Minibinder substitutions against a germin-like protein

The target is a germin-like protein: MGIAQLGVPNIFGTRIGVADVFNMPGLNTQGVSMARVDFDRDGLDPPYTHPRATEIIFVKEGALVAGFITTDNVFVNKLITKGEVFVFPRGLIHFQFNIGRGNATIIVAFNSQNPGVQLIAISMFASRPQILEEVVAR

The starting minibinder is: GEIIILTFPAKGIVAAIIIKDNKLYIRLEKGENPKGNTEILKIIFRRFLGKILAKNVEDPKDQEELKKLVEEFIKDPDKPKEKVFKLKKQ

Folding the sequences together gives this model.
């Protein structure tokens, strides 16, 4: 059972391998963790937050759009390519999209051994309570 | 069943995507524009929804329908779009 084994892409066109305290116990109390994300062409690491960590990424290969939205509703984005670094502030909605014509790879580091992932609130679907109830019931 | 919800609530286009029981539930609607240059988000919408996500739809006719739904919404975002598609088995 290896977390480093990268299978077929998920439906967003990405493969994610994580090294955190759950699969690398030596990280316990060290306050860091890492991940690798591989992107197919047109692949998206979709919008979400890390409630317990700042995220920094390094582009190992390819070209990506990195973006986040501030609490003042300002869209910050940048095209980043091989060798470049980008920072996503703690708790902000953020994403990366493979804008290039081939595969892309990023290496991710967090200032937490367990950064967490928080789904985006769906309150704007209040007119569709059946869908909301199905999400909550999980 | 996986449930995955994508929103771009601060950019003027909202895509809500729910995946359950090999079905894709998708709704596209106009939201509030954030400050800044948001034209790149139209490109992402077209490429991600129309290419990567669409190829997971089981029937090729429905793959084309999803692509068409995205293009129609981008051309006229004042008209929300929503549809359910059957996905390929995992």
């Amino acid at each position: 059972m290896g977390i480093a084994q990268l299978g077929v892409p998920n439906i967003f066109g990405t493969r994610i391998g994580v090294a955190d305290v759950f699969n690398m116990p030596g990280l316990n109390t060290q306050g860091v963790s890492m991940a690798r994300v591989d992107f197919d062409r047109d692949g998206l690491d979709p919008p979400y937050t890390h409630p317990r960590a700042t995220e920094i990424i390094f582009v190992k290969e390819g070209a990506l759009v990195a973006g986040f939205i501030t609490t003042d509703n300002v869209f910050v984005n940048k095209l980043i390519t091989k060798g470049e670094v980008f920072v996503f502030p703690r708790g902000l909605i953020h994403f990366q999209f493979n804008i290039g014509r081939g595969n892309a790879t990023i290496i991710v580091a967090f200032n937490s051994q367990n950064p967490g992932v928080q789904l985006i609130a769906i309150s704007m679907f209040a007119s569709r309570p059946q869908i909301l109830e199905e999400v909550v019931a999980r | 069943g996986e449930i995955i919800i994508l929103t771009f609530p601060a950019k003027g286009i909202v895509a809500a995507i729910i995946i359950k029981d090999n079905k894709l539930y998708i709704r596209l609607e106009k939201g509030e524009n954030p400050k800044g240059n948001t034209e790149i988000l139209k490109i992402i919408f077209r490429r991600f929804l129309g290419k990567i996500l669409a190829k997971n739809v089981e029937d090729p006719k429905d793959q084309e329908e999803l692509k068409k739904l995205v293009e129609e919404f981008i051309k006229d975002p004042d008209k929300p779009k929503e549809k359910v598609f059957k996905l390929k088995k995992q």

All structures and binding effects here are computed rather than measured, and may be mistaken.

The first mutant carries Ile19→Trp in binder strand 2, where isoleucine rests against target Ile11. The substitution presumably leaves predicted binding on par with the starting design, which remains the incumbent. Tryptophan meets the same residue, so its extra bulk seems to add little.

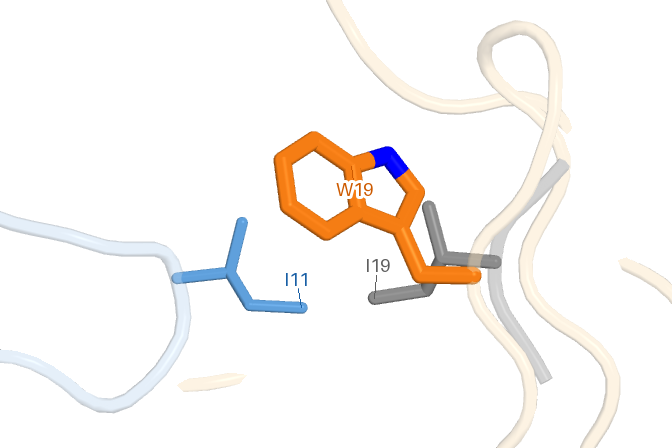
Ile19→Trp beside target Ile11, with the old side chain gray, the new one orange and target residues blue. Each close-up shows one of several predicted models, with close polar atoms joined by dashes; the description keeps to bonds found in a majority of the models.

Ile44→Met changes a helix 1 residue that touches target Phe95 and Phe97. Modelling places it level with the incumbent, and it is not kept. Methionine retains both contacts and also reaches target Leu44, with its flexibility perhaps offsetting the added packing.

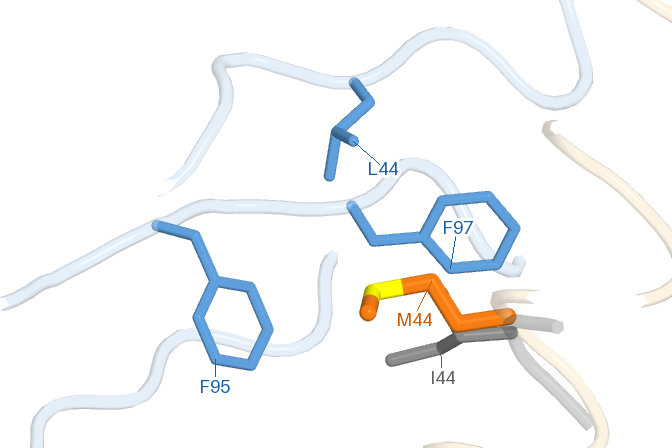
Ile44→Met with target Leu44, Phe95 and Phe97.

Ile5→Phe alters strand 1, where isoleucine only grazes target Ile122. This mutant is a stronger predicted hit and becomes the incumbent. The ring lies against target Ile120, Ile122 and Phe125, probably covering a hydrophobic patch that the shorter side chain could hardly reach.

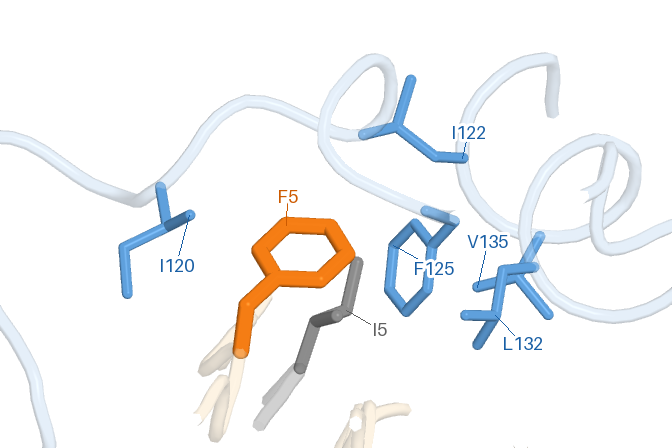
Ile5→Phe with target Ile120, Ile122 and Phe125.

Ile44→Leu returns to the helix position facing target Phe95 and Phe97. It is expected to make binding inferior to the incumbent's, so isoleucine stays. Leucine touches both rings, but binder Glu29 loses a hydrogen bond to target Ser127, and binder Ile52 leaves target Gly13. The different branching may shift how the binder sits.

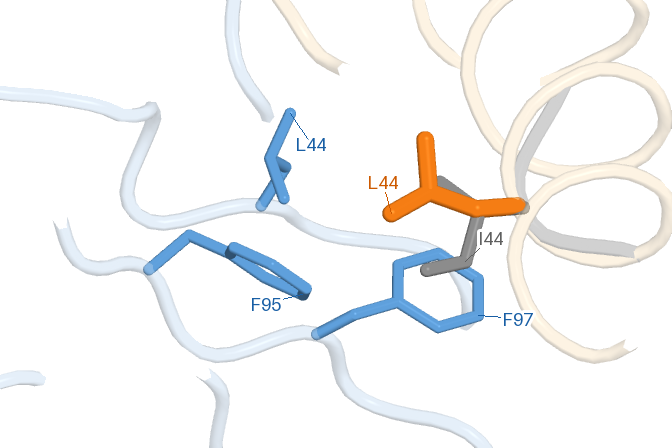
Binder Ile44→Leu with target Leu44, Phe95 and Phe97.

Thr7→Ile replaces a strand 1 residue in faint contact with target Pro47 and Ile120. The prediction puts it level with the incumbent, which stands. Isoleucine settles against target Ile120 while binder Val84 loses target Ile131, possibly an even trade.

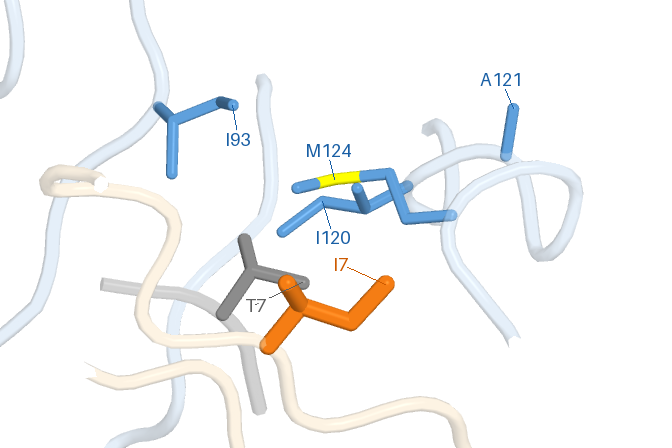
Thr7→Ile with target Ile93, Ile120, Ala121 and Met124.

The next mutant combines Glu29→His in strand 3 with Ile44→Tyr and Lys51→Asn in helix 1. Glu29 hydrogen-bonds to target Ser127 and the Ala126 backbone, Ile44 touches target Phe95 and Phe97, and Lys51 lies against target Asp42. The result is a far weaker predicted hit and is dropped. His29 has no stable partner, and Asn51 scarcely reaches target Asp42. Tyr44 keeps both rings and adds target Leu44, Pro47 and a hydrogen bond to the Asp45 backbone. Lost polar contacts or crowding could be responsible, but no substitution can be singled out.

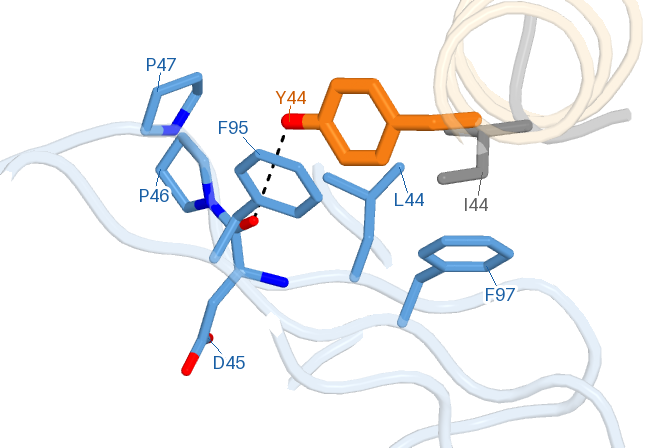
Ile44→Tyr with target Leu44, Asp45, Pro47, Phe95 and Phe97.

Arg27→Asp reverses a charge in strand 3, where arginine hydrogen-bonds to target Ser127 and leans on Pro129. Modelled binding is inferior to the incumbent's, and arginine stays. Aspartate merely brushes target Pro129, while binder Glu29 loses target Ser127 and binder Glu82 and Val84 lose contacts with target Ile131. The position probably needs length, positive charge or both.

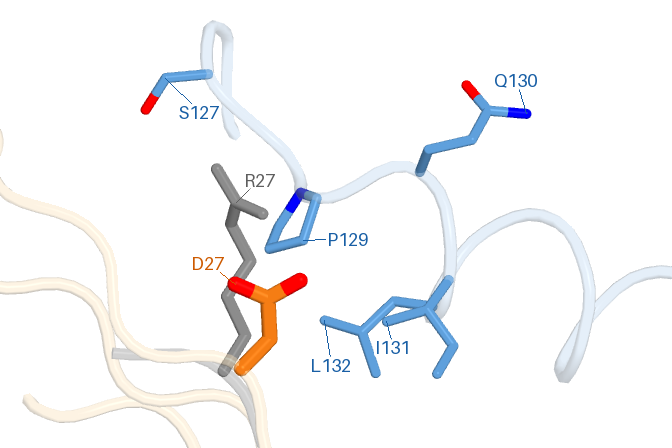
Arg27→Asp with target Ser127, Pro129 and Ile131.

Phe48→Leu removes a helix 1 ring that sits among target Phe12, Leu44 and Phe97. Computation places it far below the incumbent, and it is discarded. No reliable bound arrangement emerges, so new contacts cannot be assigned. Leucine may be too small to span this largely aromatic patch.

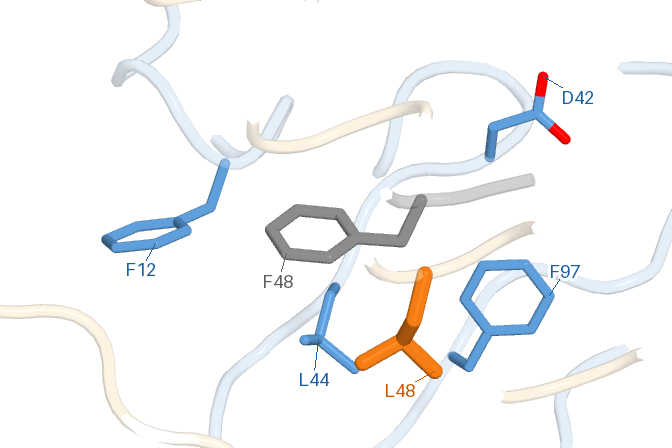
Phe48→Leu laid onto the earlier design's pose, with target Phe12, Asp42, Leu44 and Phe97.

Arg47→Phe changes the neighboring helix residue. Arginine forms a salt bridge with target Asp42, lies along Phe97 and Ile99, and hydrogen-bonds to the Ile99 and Gly100 backbones, despite the nearby positive charge of target Arg41. The mutant is a much weaker predicted hit and is not kept. Its placement on the target is uncertain, plausibly because phenylalanine can supply neither the charge nor the hydrogen bonds.

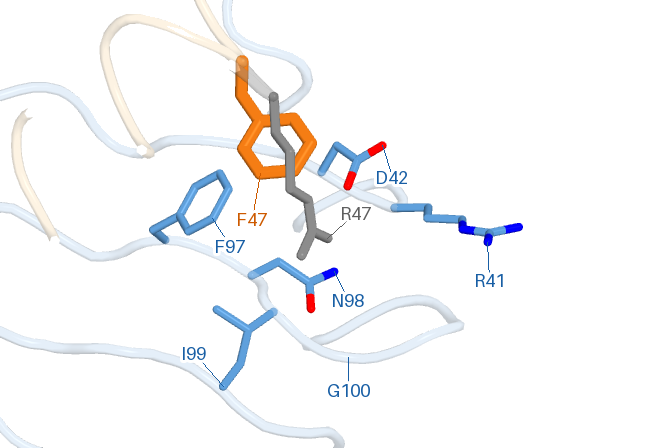
Arg47→Phe with target Arg41, Asp42, Phe97, Ile99 and Gly100.

Ile40→Ala, Leu41→Tyr and Phe48→Tyr come together in helix 1. Ile40 touches target Val65 and Phe75, Leu41 touches target Phe75, and Phe48 meets target Phe12, Leu44 and Phe97. Together they presumably make binding far inferior in the model, and the incumbent stands. No dependable pose is found. Disturbed packing around target Phe75 is one possible cause, though this mutant does not separate the effects.

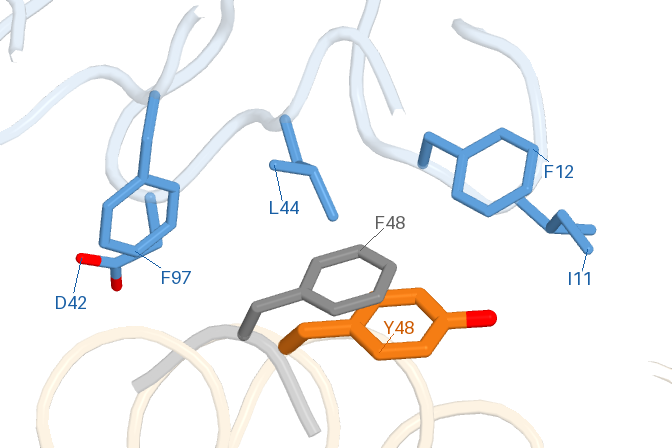
Phe48→Tyr with target Ile11, Phe12, Leu44 and Phe97.

Arg27→Lys changes the strand 3 residue that contacts target Ser127 and Pro129. Modelling ranks it level with the incumbent, so arginine is retained. Lysine gives up the hydrogen bond but lies against target Phe125 and Pro129. Set beside the aspartate result, this suggests that a long, positive side chain matters more than that particular bond.

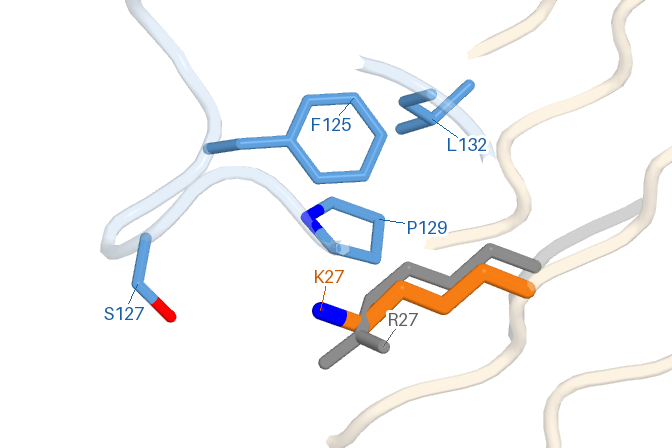
Arg27→Lys with target Phe125, Ser127, Pro129 and Leu132.

Ile52→Phe enlarges a helix 1 residue touching target Gly13 and Asp42. The mutant is a stronger predicted hit and takes over as incumbent, carrying Phe5 with it. The ring keeps those contacts and adds target Phe12 and Asp40. Binder Lys51 also gains a salt bridge to target Asp42, though it comes near target Arg41. Broader surface coverage and the new charge pair may both help.

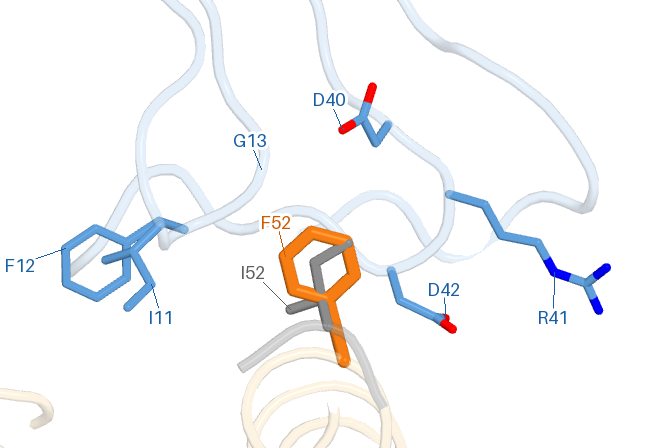
Ile52→Phe with target Phe12, Gly13, Asp40, Arg41 and Asp42.

Phe48→Tyr is now made alone, at a helix position that currently contacts target Phe12 and Leu44. Binding is expected to be on par with the incumbent's, and phenylalanine stays. Tyrosine preserves both contacts and hydrogen-bonds to the target Ile11 backbone, while binder Phe52 loses target Asp40. Either aromatic ring seems to serve. That casts suspicion on Ala40 or Tyr41 in the earlier combination, although that binder lacked Phe52.

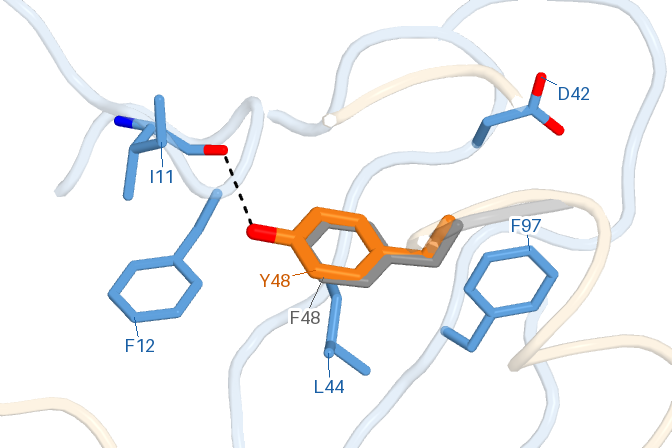
Phe48→Tyr with target Ile11, Phe12, Asp42 and Leu44.

Another mutant joins Ile44→Val and Phe48→Asp in helix 1 with Glu82→Pro in strand 4. Ile44 faces target Phe95 and Phe97, Phe48 faces target Phe12 and Leu44, and Glu82 touches target Ile131 and hydrogen-bonds to its backbone. The prediction falls far below the incumbent, and the set is dropped. The complex cannot be modelled with confidence. Putting aspartate's charge into a hydrophobic patch is a likely cost, but the other substitutions may contribute.

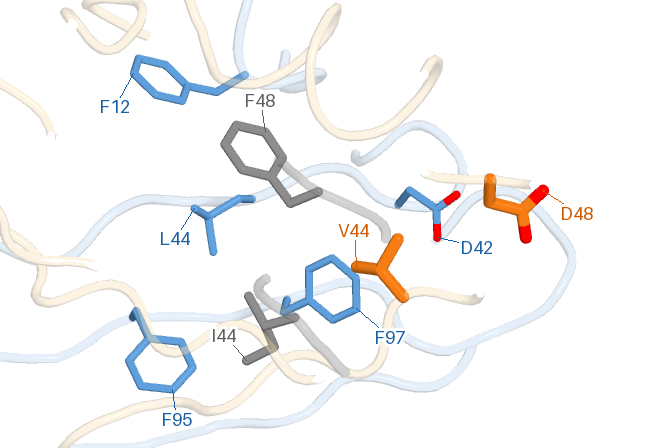
Phe48→Asp and Ile44→Val laid onto the earlier design's pose, with target Phe12, Leu44, Phe95 and Phe97.

Lys11→Pro and Gly36→Ala, both in loops, accompany Phe45→Leu in helix 1. Lys11 only skims target Met124, Gly36 skims target Phe75, and Phe45 has no consistent target contact. This mutant is a stronger predicted hit and becomes the incumbent with all three substitutions. Pro11 rests on target Asn73 and Phe75, whereas Ala36 and Leu45 make no lasting contact. Binder Asn33 and Pro34 lose their contacts with target Asn73. Proline may stiffen its loop and offer a nonpolar face to the target, but its share of the gain is not isolated.

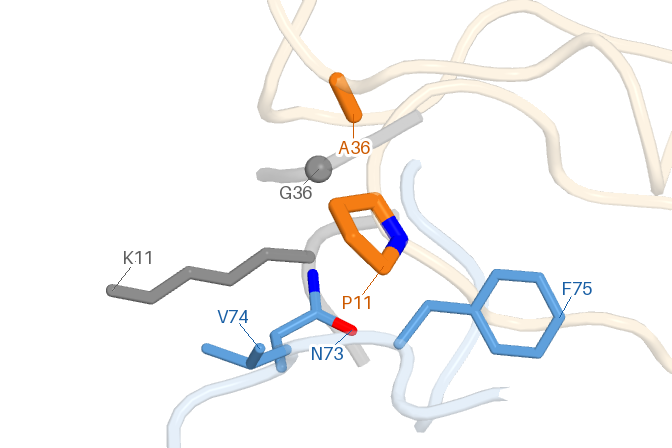
Lys11→Pro and Gly36→Ala with target Asn73, Val74 and Phe75, the old binder laid onto the new pose.

Leu6→Tyr replaces a strand 1 residue nestled against target Phe12, Leu44, Pro46 and Pro47. Computed binding is on par with the incumbent's, so leucine remains. Tyrosine contacts target Leu119 and Ile120 instead, and binder Ile4, Thr7 and Pro9 lose some packing. It appears to exchange one hydrophobic patch for another.

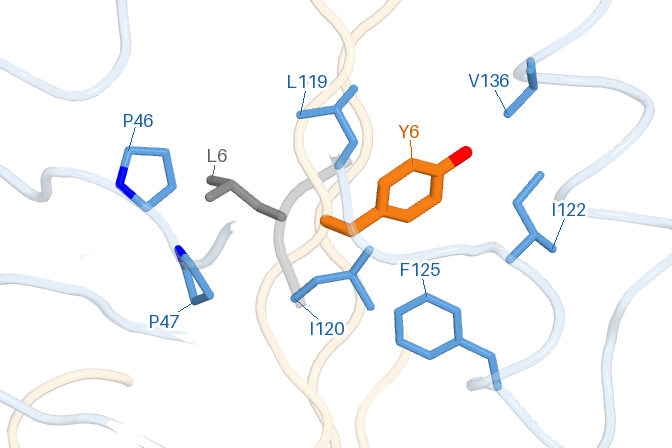
Leu6→Tyr with target Pro46, Pro47, Leu119 and Ile120.

The best design carries Ile5→Phe, Lys11→Pro, Gly36→Ala, Phe45→Leu and Ile52→Phe. It is predicted to bind far better than the starting design, with a confidently modelled interface. Its sequence is: GEIIFLTFPAPGIVAAIIIKDNKLYIRLEKGENPKANTEILKIILRRFLGKFLAKNVEDPKDQEELKKLVEEFIKDPDKPKEKVFKLKKQ

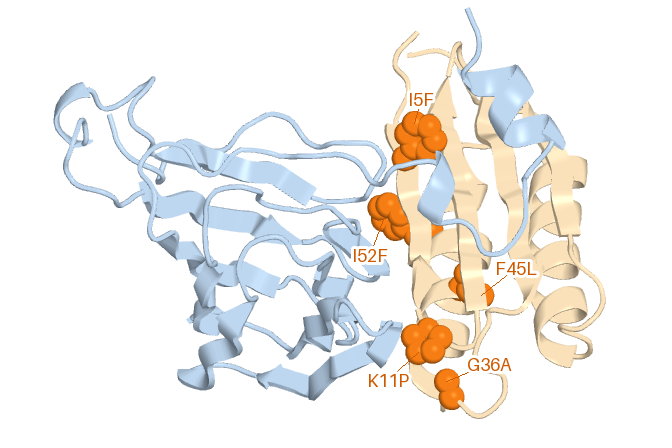
The whole final complex, with the target pale blue, the binder pale orange and side chains that differ from the start as orange spheres.

The predictions favor a broad hydrophobic interface with a few polar anchors. On binder helix 1, they call for an aromatic ring at position 48 against target Phe12, Leu44 and Phe97, and phenylalanine at 52 beside target Phe12 and Gly13. Arginine at 47 engages target Asp42 and the Ile99 and Gly100 backbones. Isoleucine or methionine at 44 suits target Phe95 and Phe97, while binder Ile40 and Leu41 cover target Phe75.

On the binder's strands, the predictions favor a long, positive side chain at 27 near target Pro129, and phenylalanine at 5. That ring reaches target Ile120, Ile122 and Phe125 when introduced, although it is not among the final model's steady contacts. Loop proline at 11, against target Asn73 and Phe75, is supported only together with binder Ala36 and Leu45.

Added bulk at binder positions 6, 7 and 19 brings no predicted gain. The changes to avoid, by these predictions, are removing the ring at 48, trading Arg47 for phenylalanine, placing aspartate at 27, and even the conservative swap to leucine at 44.